# An antibody Fv against the FDX-ACB domain of phenylalanine--tRNA ligase

A strand-borne tyrosine, with isoleucines and charged side chains nearby, marked the site on the target, the FDX-ACB domain of the phenylalanine--tRNA ligase beta subunit from *Campylobacter jejuni*. All structures and binding changes here were computed, and none was checked by measurement.

Target sequence: SKFPAITRDLSVLIPKGFEYNQIKNCIEELNLEILENFRLVDIYSDENLKEFYSITISFSFRDINKTLEDNQVNECMDKILNTLKNLGLDLR

Starting Fv: VH: QVQLQQWGAGLLKPSETLSLTCAVYGGSFSGYYWSWIRQPPGKGLEWIGEINQSGSTNYNPSLKSRVTISVDTSKNQFSLKLSSVTAADTAVYYCARAKRIDETRTIQNWGQGTLVTVSS VL: DVVMTQSPLSLPVTPGEPASISCRSSQSLDHNGIVSALDWYLQKPGQSPQLLIYLGEIQASGVPDRFSGSGSGTDFTLKISRVEAEDVGVYYCMQSLQSPFTFGQGTKVEIK

Here is the predicted structure of the unmutated complex.
């Protein structure tokens, strides 16, 4: 691609036993055209998190026809945040 | 950045005890598992065992009767002893640091390796 | 013990082309529906192994984006989107789910 990607990371607390595919499917169902890919980049757990994992998902946004503006990416991130909140997940 | 430096005798006779030490620099000792892995020349990797900072160990059942892994938290070191060696124990031995999520183990950092040769 | 089987065992590659290595486990490596306890290592000639991908798909720090992991259950794949000359060496998968942790046989990647 000729145009640069914009990357945004999101950390989420998920209960142990919550399947990552539920998160993946909810994000994919948004059909965000500028979302090129997203991937799990970290998972953390210790005694302080008890029955939760902390996961970090990295989102890569790109438009093949132009350089993206922050406003466009922020609108997509708002939609992602809302769908994750609707799953009952605690955002960090 | 974490560095693992290992040392010990590289040439043994059959029936002797293999003894290697690994020192940990530049990182926390607590919260990780400390592992030994070996690789016979020209062959694949075999996990030997692990220890955490409290002294809790897990060993490969294939070696368990001969293996002792110990930790010295005051020196940030851990060690491997393998008794009654034979030529089959000739391998490059690696110390390693493993990140854990629950019971899983991911080996993040590897020592430089020590070739141990068992000869007659 | 969980048996790990890699294919191919030898993989000649051309720089600039994609490459793919398969790893199969004798039992599911799912960990609590979150990750797969499957790690990938590269051992370059004369060096210690180095972590590339862990828990199925998480890229280790400093590893180029051309390396990616995928798969679930018992079937896993490491992909290199565009092979570079520095990618030669032996690739190992390892199940990280339960003791004793076990490795695949290795896949030797070399320039043809």
């Amino acid at each position: 691609s000729k145009f640069p990607a914009i990357t945004r990371d999101l950390s989420v607390l998920i209960p142990k036993g919550f399947e990552y595919n539920q998160i993946k499917n909810c994000i994919e169902e948004l059909n965000l055209e500028i979302l090129e890919n997203f991937r799990l980049v970290d998972i953390y757990s210790d005694e302080n998190l008890k029955e939760f994992y902390s996961i970090t998902i990295s989102f890569s946004f790109r438009d093949i026809n132009k350089t993206l503006e922050d406003n466009q990416v922020n609108e997509c991130m708002d939609k992602i945040l809302n769908t994750l909140k609707n799953l009952g997940l605690d955002l960090r | 950045q974490v560095q693992l430096q290992q040392w010990g005798a590289g040439l043994l006779k059959p029936s002797e005890t293999l003894s290697l030490t690994c020192a940990v620099y530049g990182g926390s000792f607590s919260g990780y598992y400390w592992s030994w892995i070996r690789q016979p020349p020209g062959k694949g990797l075999e996990w030997i065992g692990e220890i955490n900072q409290s002294g809790s160990t897990n060993y490969n059942p294939s070696l368990k009767s001969r293996v002792t892994i110990s930790v010295d938290t005051s020196k940030n070191q851990f060690s491997l002893k393998l008794s009654s060696v034979t030529a089959a124990d000739t391998a490059v031995y690696y110390c390693a640091r493993a990140k854990r999520i629950d019971e899983t183990r991911t080996i993040q950092n590897w020592g430089q390796g020590t070739l141990v040769t068992v000869s007659s | 013990d969980v048996v790990m089987t890699q294919s191919p065992l030898s993989l000649p590659v051309t720089p600039g082309e994609p490459a793919s290595i398969s790893c199969r486990s004798s039992q599911s490596l799912d960990h609590n529906g979150i990750v797969s306890a499957l790690d990938w290592y590269l051992q370059k000639p004369g060096q210690s192994p180095q972590l590339l991908i862990y828990l199925g798909e998480i890229q280790a720090s400093g590893v180029p984006d051309r390396f990616s992991g995928s798969g679930s259950g018992t079937d896993f794949t490491l992909k290199i989107s565009r092979v570079e000359a520095e990618d030669v060496g032996v690739y190992y998968c390892m199940q990280s789910l339960q003791s004793p942790f076990t490795f695949g046989q290795g896949t030797k990647v070399e320039i043809k």

Numbering runs sequentially along each chain. Binder residues carry VH or VL, and the parent is the best design at each point.

Initially, that tyrosine, target Tyr53, hydrogen-bonded to VH Asp102 and VL Asn32. Target Ile43 lay against VH Ile101, VL Ile34 and VL Val35, while salt bridges joined VH Lys99 to target Asp42 and VH Asp102 to target Lys16.

## VH p.Asp102Gln, VL p.Gly33Ala and VL p.Tyr54Met

With these edits in place, the parent was predicted to remain much the better binder. The variant had no reliable pose. Glutamine removed the charge with which VH Asp102, in CDR-H3, had paired with target Lys16. Alanine added a methyl group where VL Gly33 had bonded to the backbone of target Tyr20, and methionine replaced a framework ring that only grazed the target. Their effects could not be separated.

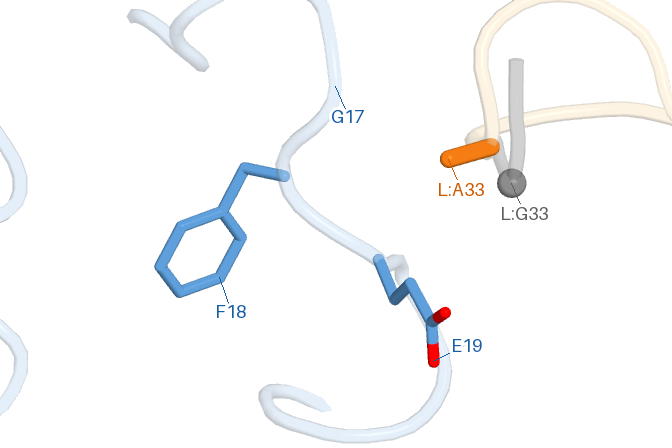
VL p.Gly33Ala beside target Gly17, Phe18 and Glu19, with the old side chain gray, the new one orange and target residues blue. Dashes in these pictures mark polar contacts in a single prediction; a bond that most other predictions lack is treated as absent in the text.

## VL p.Ile34Tyr, p.Val35Ile and p.Tyr54Glu

In the model, this combination appeared to leave the binder far worse at binding, with no dependable pose. In CDR-L1, VL Ile34 had rested on target Ile14, Ile43 and Tyr53, and VL Val35 on target Ile43. Enlarging both may have crowded this hydrophobic patch, although VL Glu54 also risked repelling target Asp42.

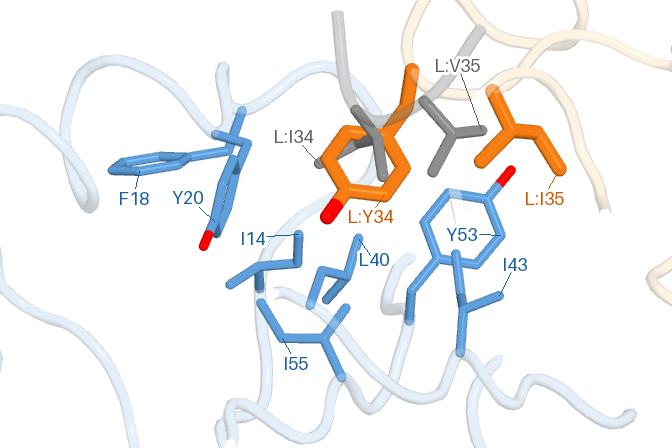
VL p.Ile34Tyr and p.Val35Ile among target Ile14, Tyr20, Ile43 and Tyr53.

## VL p.Gly33Lys

With this edit, the variant likely ranked above the parent as a binder, and it became the new parent. VL Lys33 kept the backbone hydrogen bond to target Tyr20 and added packing against target Gly17 and Glu19. VL Asn32 gained packing on target Tyr53 and VL Ile34 on target Tyr20, while VH Ile101 left target Tyr53. The long side chain probably helped seat CDR-L1 along the target loop. No salt bridge to target Glu19 appeared.

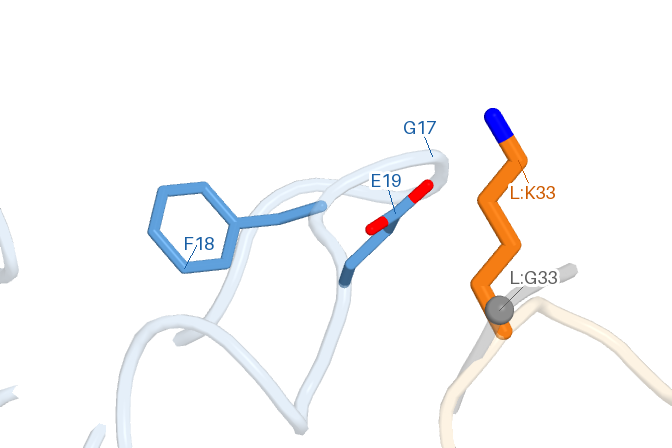
VL p.Gly33Lys beside target Gly17, Phe18 and Glu19.

## VL p.Asn32His, p.Lys33Gly and p.Phe101Tyr

Had these edits gone ahead, the parent would have been the far stronger predicted binder. VL His32 added hydrogen bonds to target Tyr53 and the Gly17 backbone, but VL Gly33 lost the packing and backbone bond that lysine had made. VH Ile101, VL Ile34 and VL Val35 also lost contact with target Tyr44, Tyr20 and Ile43, respectively. These losses may have outweighed the new bonds. VL position 101, in CDR-L3, made no lasting contact with either side chain.

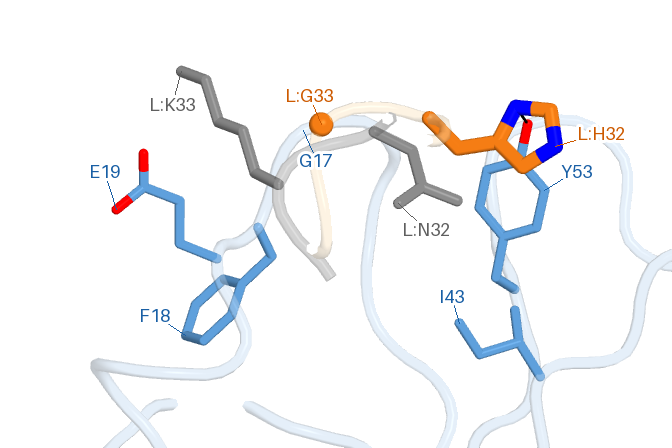
VL p.Lys33Gly and p.Asn32His near target Gly17, Glu19 and Tyr53.

## VL p.Asn32Tyr, p.Lys33Phe and p.Tyr54Arg

Modelling suggested that this set weakened binding, so the parent stayed. VL Tyr32 still packed on target Tyr53, but VL Phe33 retained only the target Glu19 contact and lost the backbone bond to target Tyr20. VL Arg54 formed a salt bridge with target Asp42 as VH Lys99 lost its own, so the added charge seemed merely to exchange one partner for another.

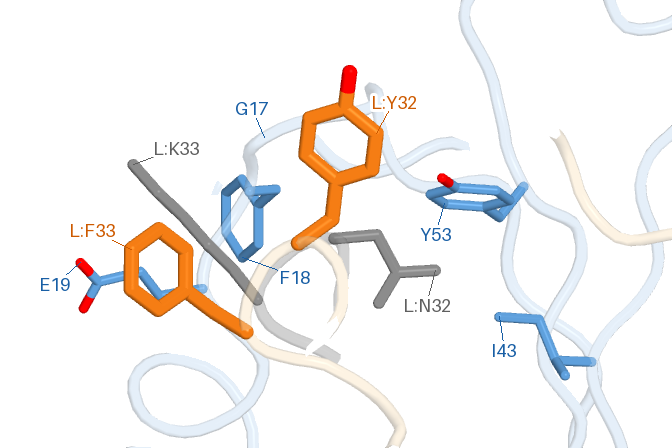
VL p.Lys33Phe and p.Asn32Tyr near target Gly17, Glu19 and Tyr53.

## VL p.Asn32His

Carrying this edit alone, the variant likely ranked far below the parent as a binder. Next to VL Lys33, histidine packed on target Tyr53 as asparagine had, without adding hydrogen bonds. VH Ile101 again lost target Tyr44, VL Ile34 lost target Tyr20 and VL Val35 lost target Ile43. In this setting, the larger ring may have eased its neighbors off the hydrophobic surface.

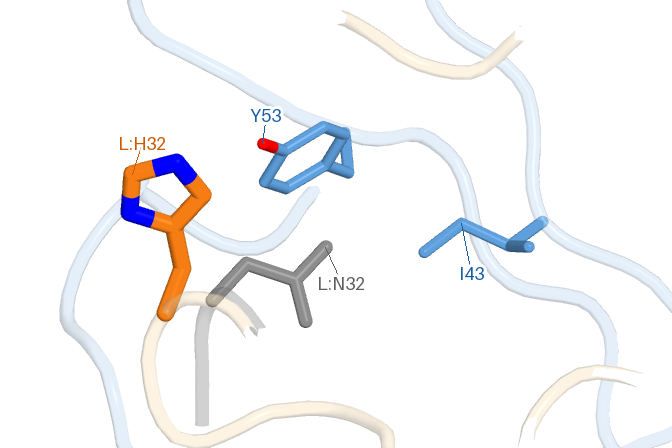
VL p.Asn32His beside target Ile43 and Tyr53.

## VH p.Ile101Pro, VL p.Leu55Phe and VL p.Ile58Leu

Against this variant, the parent was expected to bind far better, and no convincing pose emerged. VH Ile101 had covered target Ile43 and Tyr44, while VL Ile58, in CDR-L2, had lain along target Leu40, Val41 and Asp42. Proline could have distorted CDR-H3, and leucine's different branching could have spoiled the strand contact. Phenylalanine added bulk where VL Leu55 had only brushed target Ile43.

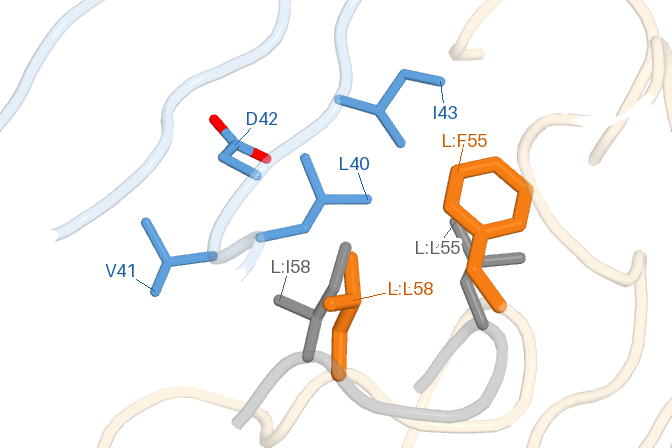
VL p.Ile58Leu and p.Leu55Phe along target Leu40, Val41, Asp42 and Ile43.

## VL p.Ile34Trp, p.Glu57Pro and p.Gln59Asp

In the model, these edits appeared to make binding far poorer and left the pose unresolved. VL Ile34 had nestled among target Ile14, Tyr20, Ile43 and Tyr53, a space plausibly too small for tryptophan. VL Glu57 and Gln59 had made only glancing contacts, but proline might also have reshaped CDR-L2.

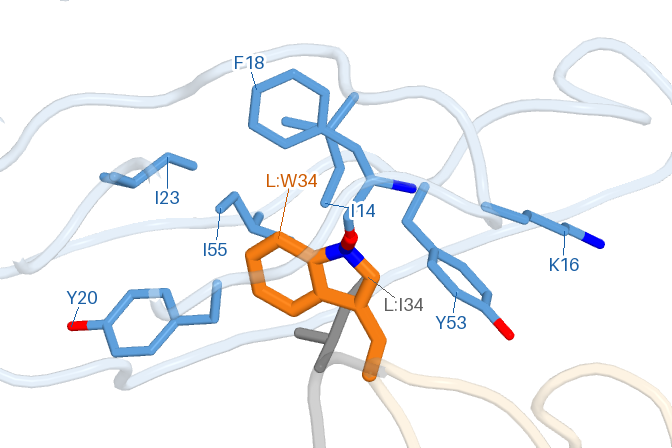
VL p.Ile34Trp among target Ile14, Phe18, Tyr20 and Tyr53.

## VL p.Asn32Thr, p.Val35Ile and p.Leu55Ile

With these edits, the variant likely fell below the parent as a binder. VL Thr32 kept its packing on target Tyr53, VL Ile35 reached that ring as well as target Ile43, and VL Ile55 stayed peripheral. VH Lys99 and Asp102 gained hydrogen bonds to target Ile43 and Ser45, respectively. VL Lys33 gained a salt bridge to target Glu19 but lost its backbone bond to target Tyr20, and VH Ile101 lost target Tyr44. The new polar contacts apparently did not compensate.

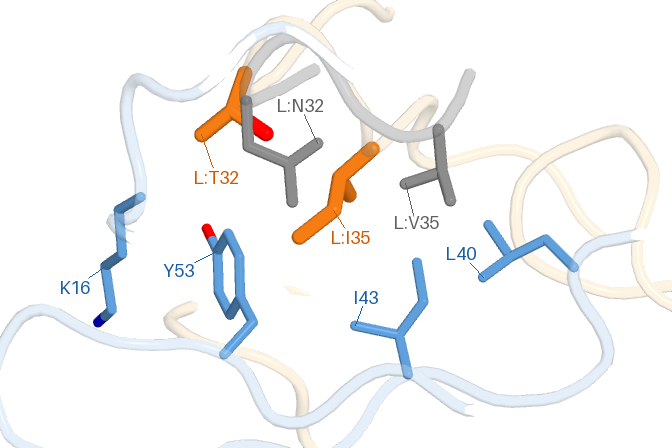
VL p.Asn32Thr and p.Val35Ile near target Lys16, Ile43 and Tyr53.

## VH p.Ile101Thr, VL p.Asn32Tyr and VL p.Ile58Glu

Adopting these edits would have left the parent far ahead in predicted binding. No trustworthy pose was found. Both isoleucines had packed against the target, and polar replacements probably suited that surface poorly, especially a glutamate near target Asp42. The contribution of VL Tyr32, at the position facing target Tyr53, was unknown.

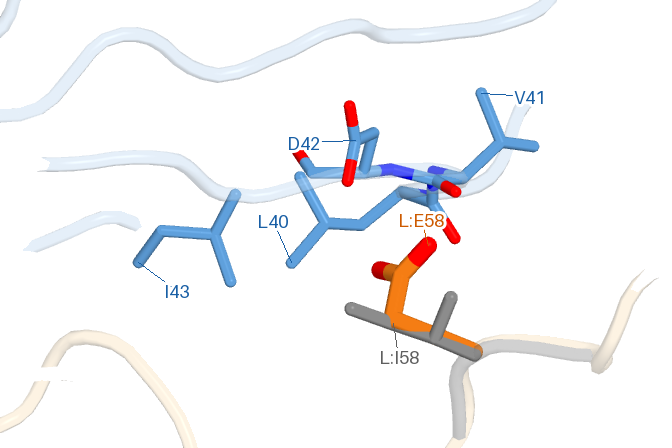
VL p.Ile58Glu near target Leu40, Val41, Asp42 and Ile43, with the variant laid onto the parent's pose.

## VL p.His31Leu, p.Asn32His and p.Lys33Gly

Modelling indicated that this combination improved binding, and it became the parent. The pose shifted. VL His32 packed on target Tyr53 and hydrogen-bonded to it and to the target Gly17 backbone. VL Gly33 gave up lysine's contacts, but VL Ile34 took over the backbone bond to target Tyr20. VH Ile101 traded target Tyr44 for Val41 and Asp42, and both VH salt bridges disappeared.

VL Leu31 only skimmed target Ile43, much as histidine had skimmed target Tyr53, so any benefit was probably indirect. The same VL His32 and Gly33 pair had fared badly alongside VL His31 and Tyr101, which suggested that it depended on its surroundings. No single edit could take the credit.

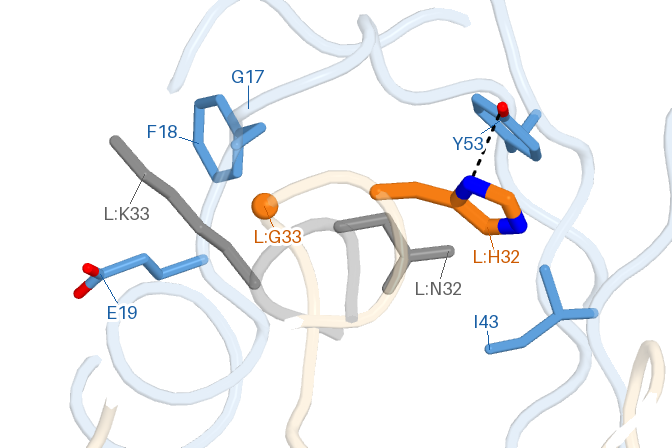
VL p.Asn32His and p.Lys33Gly near target Gly17, Glu19 and Tyr53.

## VL p.Tyr54Trp

With this edit, the variant likely ranked far below its parent as a binder. In the parent's pose, framework VL Tyr54 packed on target Arg39 and hydrogen-bonded to the target Leu40 backbone. Tryptophan, larger and lacking the hydroxyl, packed on target Ile43 instead, and the pose moved. VL Ile34 lost its backbone bond to target Tyr20, and VH Ile101 swapped target Val41 and Asp42 for Tyr53. Both VH salt bridges returned, suggesting that they mattered less than the parent's arrangement.

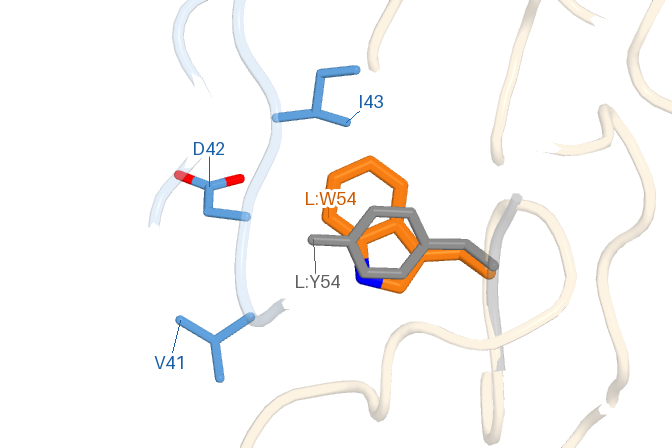
VL p.Tyr54Trp near target Val41, Asp42 and Ile43, with the parent laid onto the new pose.

## VH p.Ile101Val, VH p.Asp102Lys and VL p.Glu57Asp

Had these edits been kept, predicted binding would have fallen far short of the parent's. The model settled on no clear pose. Valine shortened the side chain spanning target Val41 to Ile43, and aspartate shortened the one resting on target Asn21, so both may have lost reach. VH Asp102 had been marginal in this parent, leaving the effect of reversing its charge unclear.

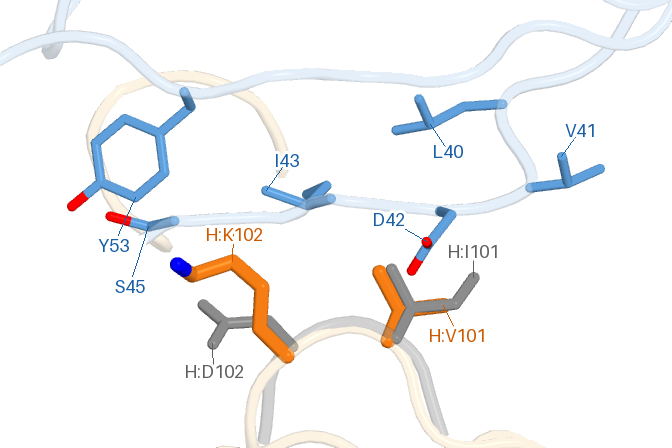
VH p.Ile101Val and p.Asp102Lys near target Val41, Asp42, Ile43 and Tyr53, with the variant laid onto the parent's pose.

## VH p.Ile101Trp, VL p.Leu31Met and VL p.Ile34Tyr

In the model, this set appeared to leave a much weaker binder without a credible pose. Large rings replaced VH Ile101 on the target strand and VL Ile34 against target Ile14 and Tyr53. Crowding was a plausible cause, although the change at lightly engaged VL Leu31 could not be excluded.

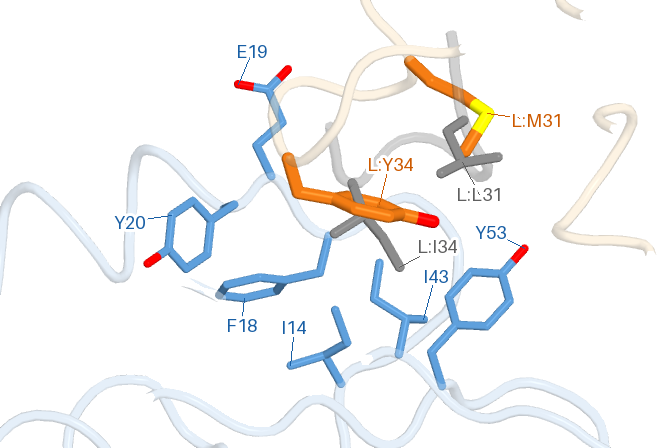
VL p.Ile34Tyr and p.Leu31Met near target Ile14, Tyr20, Ile43 and Tyr53.

## VL p.Tyr54Asp, p.Glu57Asp and p.Ser61Thr

With these edits, the variant likely ranked far beneath the parent as a binder. VL Asp54 lost tyrosine's packing on target Arg39 and its bond to target Leu40. VL Asp57 exchanged packing on target Asn21 for a salt bridge and hydrogen bond with target Lys24. VL Thr61 remained marginal, and VL Ile34 gained target Ile43. Losing the tyrosine probably outweighed these gains.

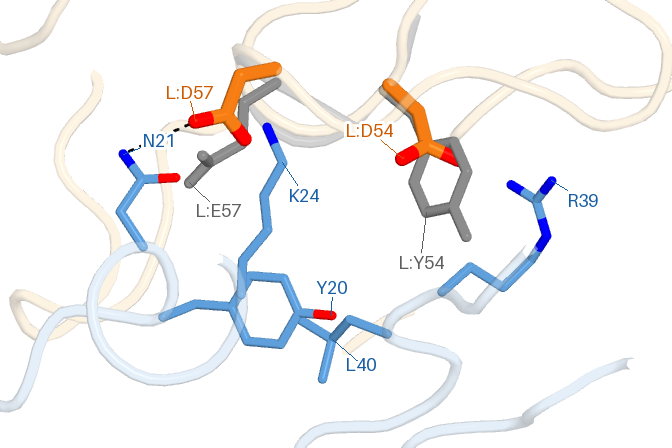
VL p.Glu57Asp and p.Tyr54Asp near target Asn21, Lys24, Arg39 and Leu40.

## The final design and what the target wants

The best design carried VL p.His31Leu and p.Asn32His, with VL position 33 back at its original glycine. It was predicted to bind far better than the start, with a confidently modelled interface.

Final Fv: VH: QVQLQQWGAGLLKPSETLSLTCAVYGGSFSGYYWSWIRQPPGKGLEWIGEINQSGSTNYNPSLKSRVTISVDTSKNQFSLKLSSVTAADTAVYYCARAKRIDETRTIQNWGQGTLVTVSS VL: DVVMTQSPLSLPVTPGEPASISCRSSQSLDLHGIVSALDWYLQKPGQSPQLLIYLGEIQASGVPDRFSGSGSGTDFTLKISRVEAEDVGVYYCMQSLQSPFTFGQGTKVEIK

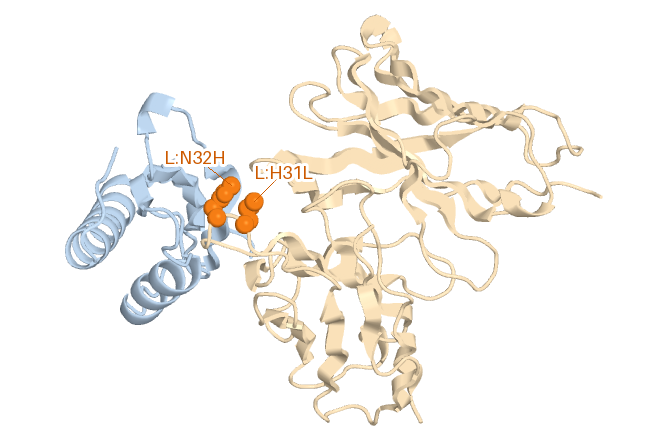
The final complex, with the target pale blue, the binder pale orange and side chains differing from the start as orange spheres.

The predictions favored an interface carried mostly by VL, built on aliphatic packing and backbone hydrogen bonds. VL Ile34 lay against target Ile14 and Tyr53 and bonded to the Tyr20 backbone, while VL Val35 and Ile58 packed on target Tyr20. Histidine suited VL position 32, bonding to target Gly17 and Tyr53, but only in the combination with VL Leu31 and Gly33.

Along the target strand, the predictions favored tyrosine at VL position 54 for target Arg39 and Leu40, with VL Ile58 and Gln59 alongside, and isoleucine at VH position 101 for target Val41 to Ile43. VL Glu57 rested on target Asn21 in the helix.

They argued against replacing VL Tyr54, placing aromatic bulk at VL position 34, or altering VH Ile101 or VL Ile58, although among these only VL p.Tyr54Trp was tested alone. Salt bridges were no reliable guide: every variant that gained one was predicted to bind worse than its parent.